Mutations in a minibinder against 7,8-dihydroneopterin aldolase

The target is bacterial 7,8-dihydroneopterin aldolase: MKGTIGLRRLRIDCIVGIHPHEREAVQPLFVDVELDRDFGPAADSESVVDTVDYSEVAAVLSQLAQERRYQLIETFAEEGAALLLERFQGVRAVRMTIAKPQAVPEADAAFVRVERERAT

The starting minibinder is: NNNYDVISEIFLIRLAKGNPERLKEIFKVYREAEENKASVKELAEKLKEKGLVTLEEVKEAIEEMKKDGIPEERHPFAKELYESLQ

Structure prediction before any mutation:
Amino acid sequence: MKGTIGLRRLRIDCIVGIHPHEREAVQPLFVDVELDRDFGPAADSESVVDTVDYSEVAAVLSQLAQERRYQLIETFAEEGAALLLERFQGVRAVRMTIAKPQAVPEADAAFVRVERERAT
Amino acid sequence: NNNYDVISEIFLIRLAKGNPERLKEIFKVYREAEENKASVKELAEKLKEKGLVTLEEVKEAIEEMKKDGIPEERHPFAKELYESLQ
Repeated sequence: MKGTIGLRRLRIDCIVGIHPHEREAVQPLFVDVELDRDFGPAADSESVVDTVDYSEVAAVLSQLAQERRYQLIETFAEEGAALLLERFQGVRAVRMTIAKPQAVPEADAAFVRVERERAT
Repeated sequence: NNNYDVISEIFLIRLAKGNPERLKEIFKVYREAEENKASVKELAEKLKEKGLVTLEEVKEAIEEMKKDGIPEERHPFAKELYESLQ
């Protein structure tokens, strides 16, 4: 059985952006992330050890954004998706949307969406 | 700081330059080093021994991350890896 596990609207307060004021103070990003996998062993065993731990997904993405201090949300999305594939070997694909509410005052948020599949 | 953090992992992903077999082998060495609490020098020696990275590739990846806006002080792993391969 194939399935998707994910997070909706994960809030990360981080340094992000290219403007000088953005380099000096945190702002919120909101992340939607979906991880595609088969639910075989984890679903059958009901063991947390055999599944994707979405608390670990949240921690990885938060640490990445906070330590990398990205200039572009595109770069965060690309690197975050790649890292999740390496951390969670049972995952076939990652989809990420990064929303930056403060980027364009006239919009609720600017956003980027990426998808990354495991090669071969 | 932990030498086995998310920034070190992003750096290794860049070193593989999209080659899935190289990435798999680099991360195999990296995870074994992390489990054994190896130094970055020990990790560098293993990667070099297996022909998985070169000094020039590490130097190039450091410059690429600088162009992406990562301050040099935020990736001590990459600097130590470079020094260990010299």

All structures and binding effects described here, however plausible, are computed predictions rather than measurements.

The first trial makes V6I+D68N+I70V. In the starting binder, Val6 on helix 1 rests against target Gln63, Leu64 and Leu83, Asp68 on helix 4 lies near target Glu79, and loop residue Ile70 touches target Arg68. Predicted affinity increases, and the variant becomes the baseline, the design on which further mutations are made. Ile6 also reaches target Glu67, Asn68 makes a backbone hydrogen bond to target Arg68, and Val70 keeps its predecessor's contact. Added packing and relief of charge repulsion may both contribute.

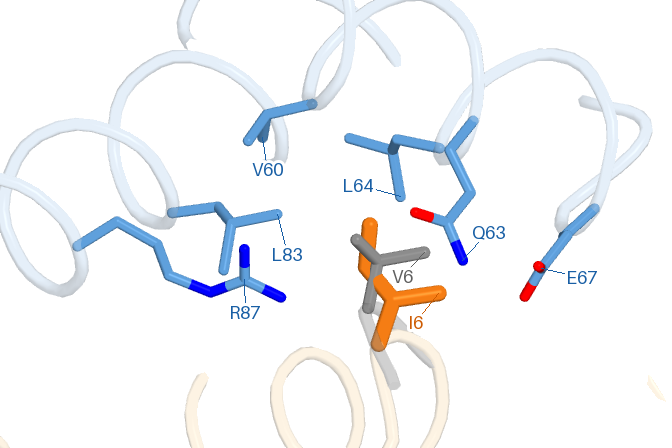
V6I is shown with the old side chain in gray, the new one in orange, and target residues including Gln63, Leu64, Glu67 and Leu83 in blue. Each close-up shows one of several predicted models, with close polar atoms joined by dashes; a bond that most other predictions lack is treated as absent in the text.

E21P+F27M+R31H alters binder helix 2, where Glu21 grazes target Thr120, Phe27 lies against target Glu86, and Arg31 sits near target Arg87. Adding these mutations should leave binding about the same, so the baseline stands. Met27 retains the Glu86 contact and His31 removes a repulsion, but binder Leu23 loses Glu86, so gains and losses may cancel.

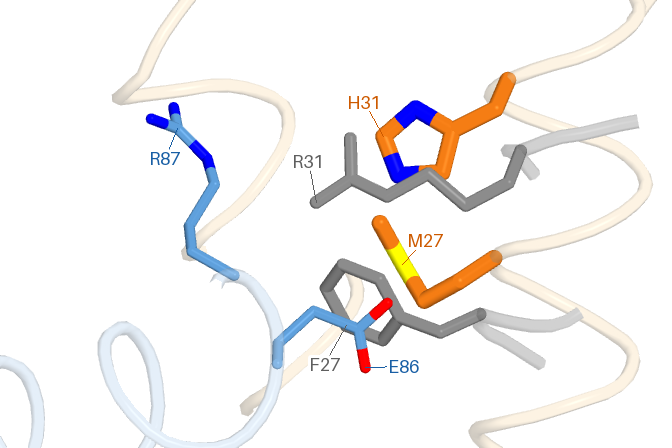
R31H and F27M are shown with target Glu86 and Arg87.

The L23E+R31K+G69L variant changes binder Leu23, which touches target Glu86, along with Arg31, near target Arg87, and loop residue Gly69, which skims target Gln71. It is predicted to be a far weaker binder. Glu23 and Lys31 find no stable partner, while Leu69 meets target Glu86, suggesting a displaced binder. Placing an acid beside Glu86 is one plausible cause.

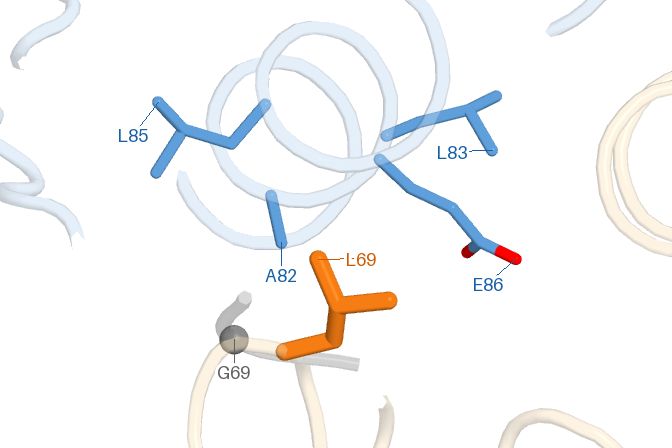
G69L is shown near target Leu83 and Glu86, with the old binder laid onto the new pose.

E9Q+I10A+R14E changes binder helix 1, where Glu9 and Arg14 form salt bridges with target Arg87 and Glu79, respectively, and Ile10 nestles against target Leu64, Glu79 and Leu83. Predicted affinity falls sharply, and the binder can no longer be placed reliably. Removing nonpolar bulk together with the salt bridges probably leaves little to anchor the helix.

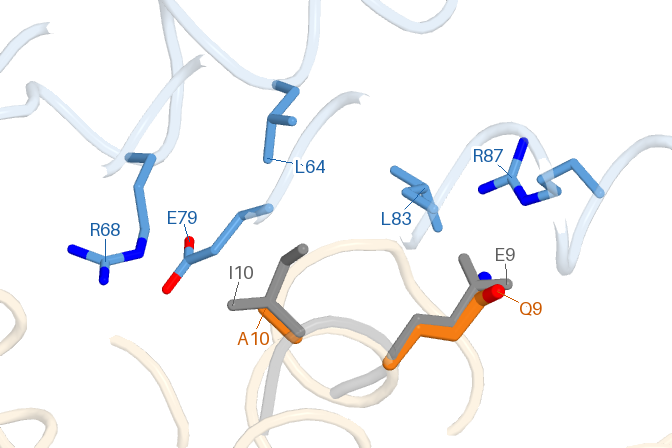
I10A and E9Q are overlaid on the baseline pose beside target Leu64, Leu83 and Arg87.

K24R replaces a lysine on binder helix 2 that has no lasting target contact. The mutation should make binding no different, and it is not kept. Arg24 also finds no partner, as might be expected of a conservative change away from the contact surface.

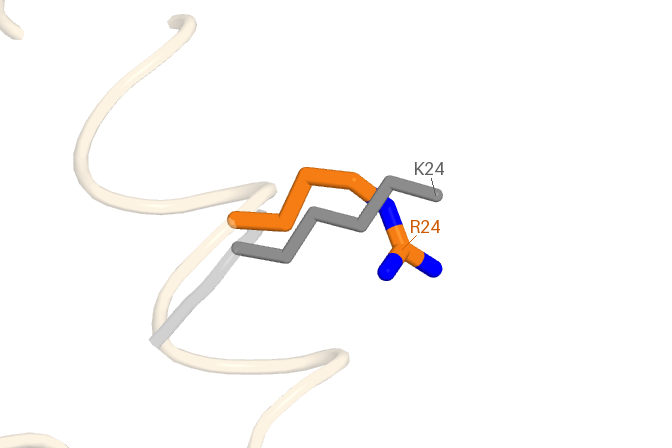
K24R is shown with no target residue close enough to draw.

The E21L+N68E+R74Q variant replaces binder Glu21, which grazes target Thr120, Asn68, bonded to target Arg68, and loop residue Arg74, bonded to the backbone of target Glu67. It is modelled as neither stronger nor weaker than the baseline and is set aside. Leu21 stays peripheral and Gln74 loses contact. Binder Glu68 gains a salt bridge to target Arg68 but approaches target Glu79, which may offset the benefit.

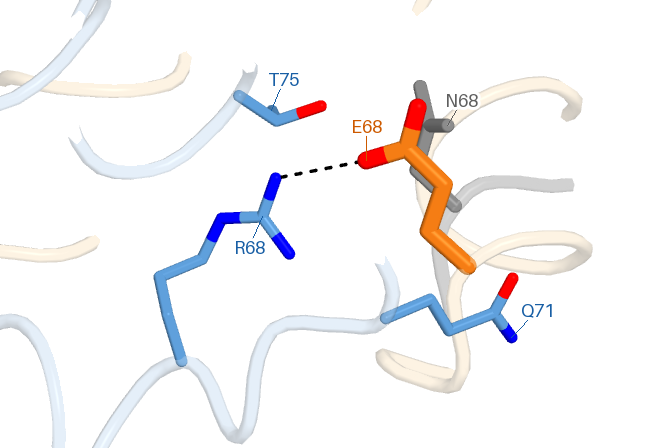
N68E is shown with target Arg68, Gln71 and Thr75.

L23Y changes only the binder leucine that lies against target Glu86. Computed affinity drops far below the baseline, with no dependable bound arrangement. The aromatic ring is probably too large for the space that leucine fills.

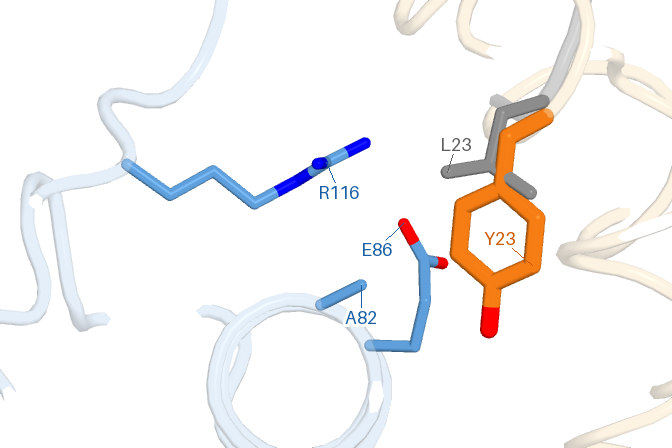
L23Y is overlaid on the baseline pose beside target Ala82, Glu86 and Arg116.

K67I replaces a lysine on binder helix 4 that only brushes target Gln71. Binding is expected to be unchanged, and the baseline stays. Ile67 hydrogen-bonds to Gln71 through its backbone, so the side chain seems to matter little.

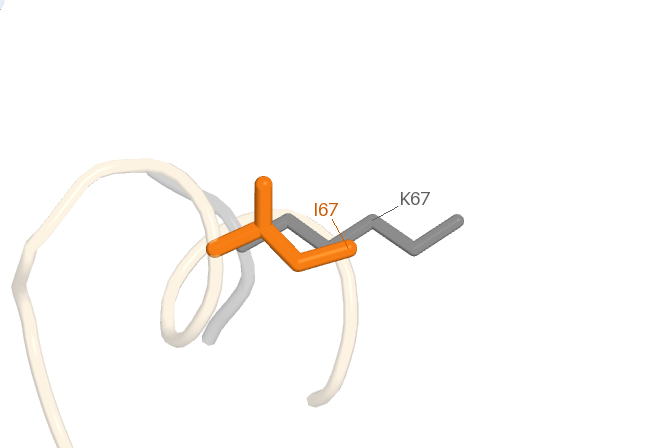
K67I is shown without target residues, none being near enough.

The I13V variant shortens a side chain on binder helix 1 that contacts target Ala82 and Leu83. It is predicted to be much the stronger binder and becomes the baseline. The pose shifts: Val13 sits against target Glu79 and Leu83, binder Ile6 exchanges target Leu64 and Glu67 for Val60 and Arg87, and binder Ile10 gains target Glu67. The smaller side chain apparently lets the helix settle more favorably.

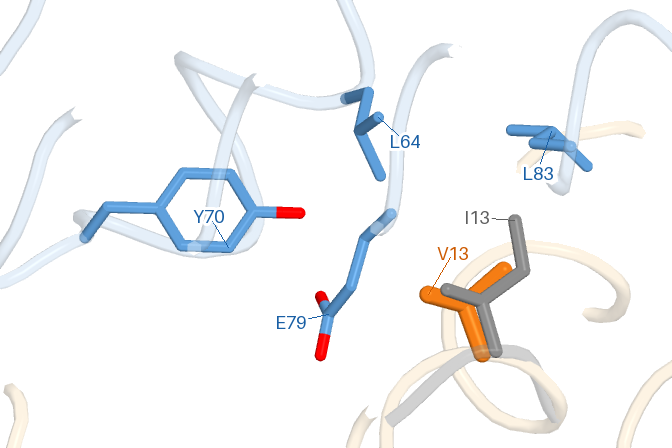
I13V is shown near target Glu79 and Leu83, with the old binder laid onto the new pose.

R74D reverses the charge of a binder loop residue that now only skims target Glu67. Predicted affinity decreases. Asp74 has no stable partner, and binder Val70 loses target Arg69. An acid near Glu67 may push the loop away.

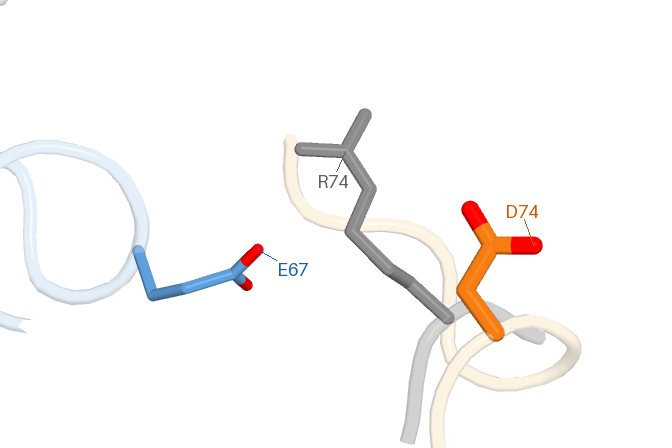
R74D is shown with target Glu67.

In P20R+R22K+H75R, the binder residues replaced are Pro20, against target Arg116, Arg22, without a steady partner, and His75, hydrogen-bonded to target Glu67. These mutations should make binding far weaker in the model. Arg20 bonds to the backbone of target Glu117 but lies against the positive Arg116, and Lys22 and Arg75 make no lasting contact. Binder Glu64 also loses its salt bridge to target Arg68. That loss and the missing histidine bond may explain the decline.

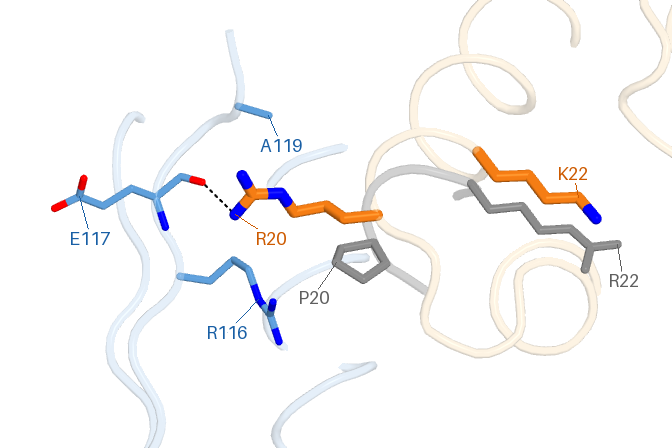
P20R and R22K are shown with target Arg116, Glu117 and Ala119.

The I6L+K24R+F27L variant changes binder Ile6, against target Val60, Gln63 and Arg87, Lys24, now against target Glu86, and Phe27, against target Leu83 and Glu86. It is predicted to bind far more weakly and has no reliable placement. Since leucine preserves nonpolar character, the shape of Ile6 or Phe27 probably matters, though their roles cannot be separated.

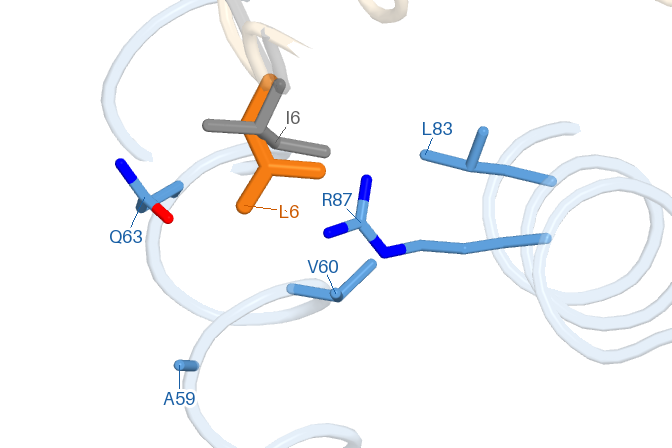
I6L is overlaid on the baseline pose beside target Val60, Gln63 and Arg87.

I6E+K24R+V70H replaces the same Ile6 and Lys24, together with binder Val70, which leans on target Arg69. Computed affinity decreases greatly, and no trustworthy complex emerges. A charge beside the nonpolar target Val60 is a likely cost, although His70 may also disturb the binder loop.

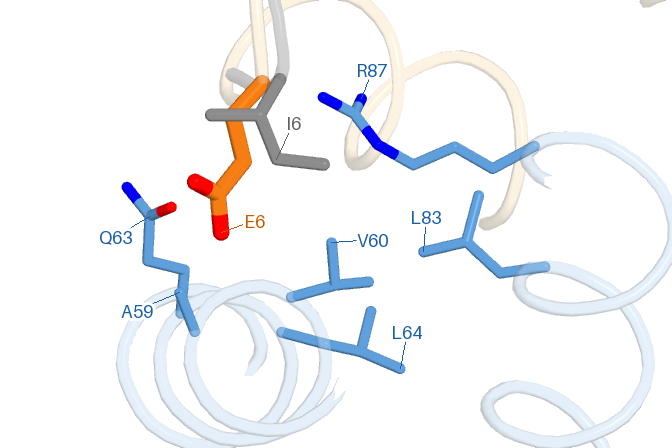
I6E is overlaid on the baseline pose beside target Val60, Gln63, Leu64 and Arg87.

E49S+R74E+P76T changes binder Arg74, at the edge of target Glu67, and binder Glu49 and Pro76, on helices 3 and 5, which lack steady contacts. Binding is expected to weaken. Ser49 and Thr76 remain uninvolved, Glu74 lies near the like-charged Glu67, and binder Val70 again loses target Arg69. The resemblance to R74D points to the acid.

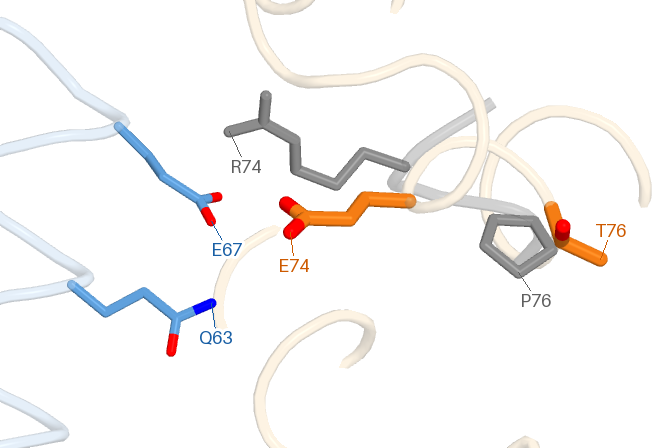
R74E and P76T are shown with target Gln63 and Glu67, the old binder laid onto the new pose.

The V13I+K24R+H75Y variant alters binder Val13, against target Glu79 and Leu83, Lys24, against target Glu86, and His75, bonded to target Glu67. It is the weaker binder by prediction. Ile13 regains target Ala82, Arg24 only grazes the target, and Tyr75 loses the hydrogen bond. Given the effect of I13V, the restored bulk is a reasonable suspect.

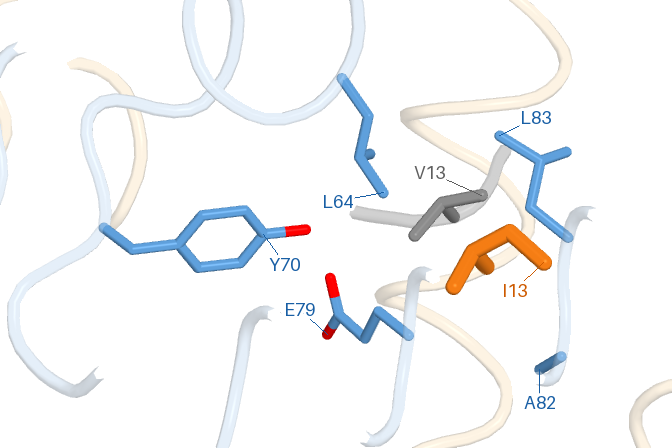
V13I is shown with target Glu79, Ala82 and Leu83.

I10L changes the branching of binder Ile10, which sits among target Gln63, Leu64, Glu67 and Arg68. Predicted affinity falls steeply. Leu10 keeps all these neighbors except Arg68. So small a change in contacts hardly explains the drop, which suggests a strict requirement for shape.

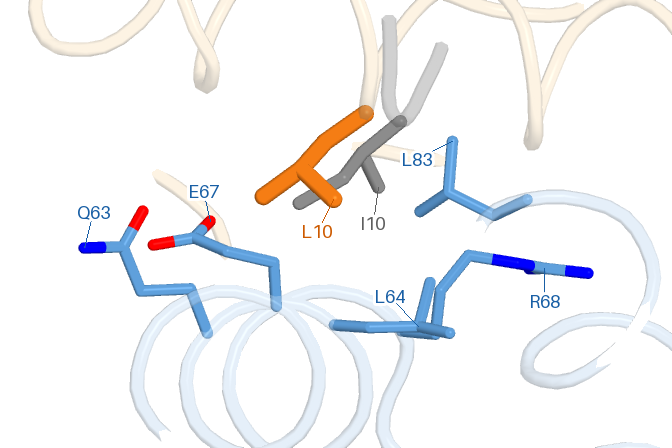
I10L is shown with target Gln63, Leu64, Glu67 and Arg68.

K24N shortens and neutralizes the binder lysine lying along target Glu86. Binding is expected to become much weaker. Asn24 scarcely reaches Glu86, and binder Glu64 and Asn68 lose their bonds to target Arg68. A long, positive side chain here may help hold the whole pose.

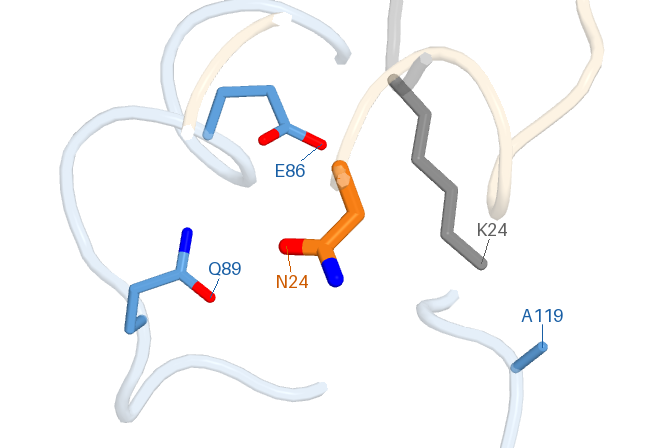
K24N is shown with target Glu86, Gln89 and Ala119.

The P20R+K24R+I26L variant changes binder helix 2 at Pro20, against target Arg116, Lys24, against target Glu86, and Ile26, which has no stable target contact. It is predicted to be the stronger binder and becomes the baseline. Arg20 stays against Arg116 and bonds to the backbone of target Glu117, Arg24 keeps the Glu86 contact, and Leu26 remains off the interface. The new bond may help, but both arginines also occur in variants predicted to be weaker, so no mutation can be credited alone.

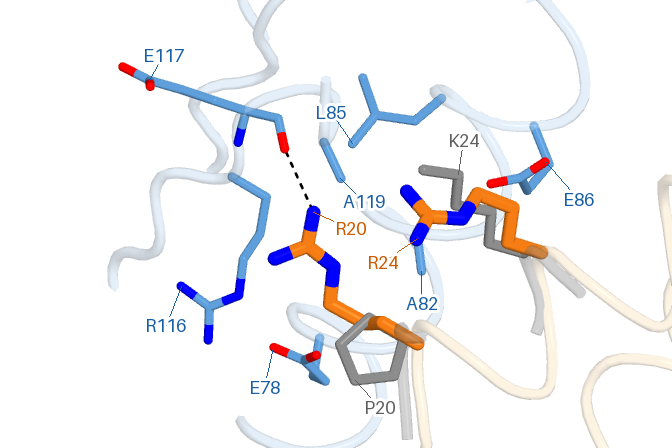
P20R and K24R are shown with target Glu86, Arg116 and Glu117.

The best design overall carries V6I+I13V+P20R+K24R+I26L+D68N+I70V and is predicted to bind far better than the start, through a confidently modelled interface: NNNYDIISEIFLVRLAKGNRERLRELFKVYREAEENKASVKELAEKLKEKGLVTLEEVKEAIEEMKKNGVPEERHPFAKELYESLQ

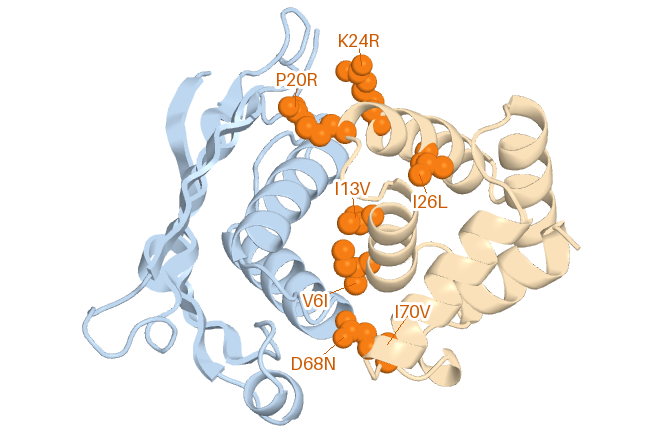
The final complex is shown with the target in pale blue, the binder in pale orange, and side chains that differ from the start as orange spheres.

The predictions favor a binder whose helix 1 fits closely against the target surface around Val60, Gln63, Leu64 and Leu83. Beta-branched side chains suit it, with isoleucine at binder positions 6 and 10 and the smaller valine at 13, while binder Glu9 pairs with target Arg87. On helix 2, they favor Leu23, Phe27 and a long basic residue at 24 around target Glu86, and Arg20 can extend the interface to target Glu117. Around target Glu67, Arg68 and Arg69, the preferred binder offers an acidic Glu64, a neutral, hydrogen-bonding Asn68, a compact Val70 and a basic Arg74.

The clearest things to avoid in the binder, by prediction, are leucine at 10, extra bulk at 13, tyrosine at 23, a short neutral residue at 24 and an acid at 74. Acids at 6 or 23 and replacements of His75 also look unfavorable, although that evidence comes only from combined mutations.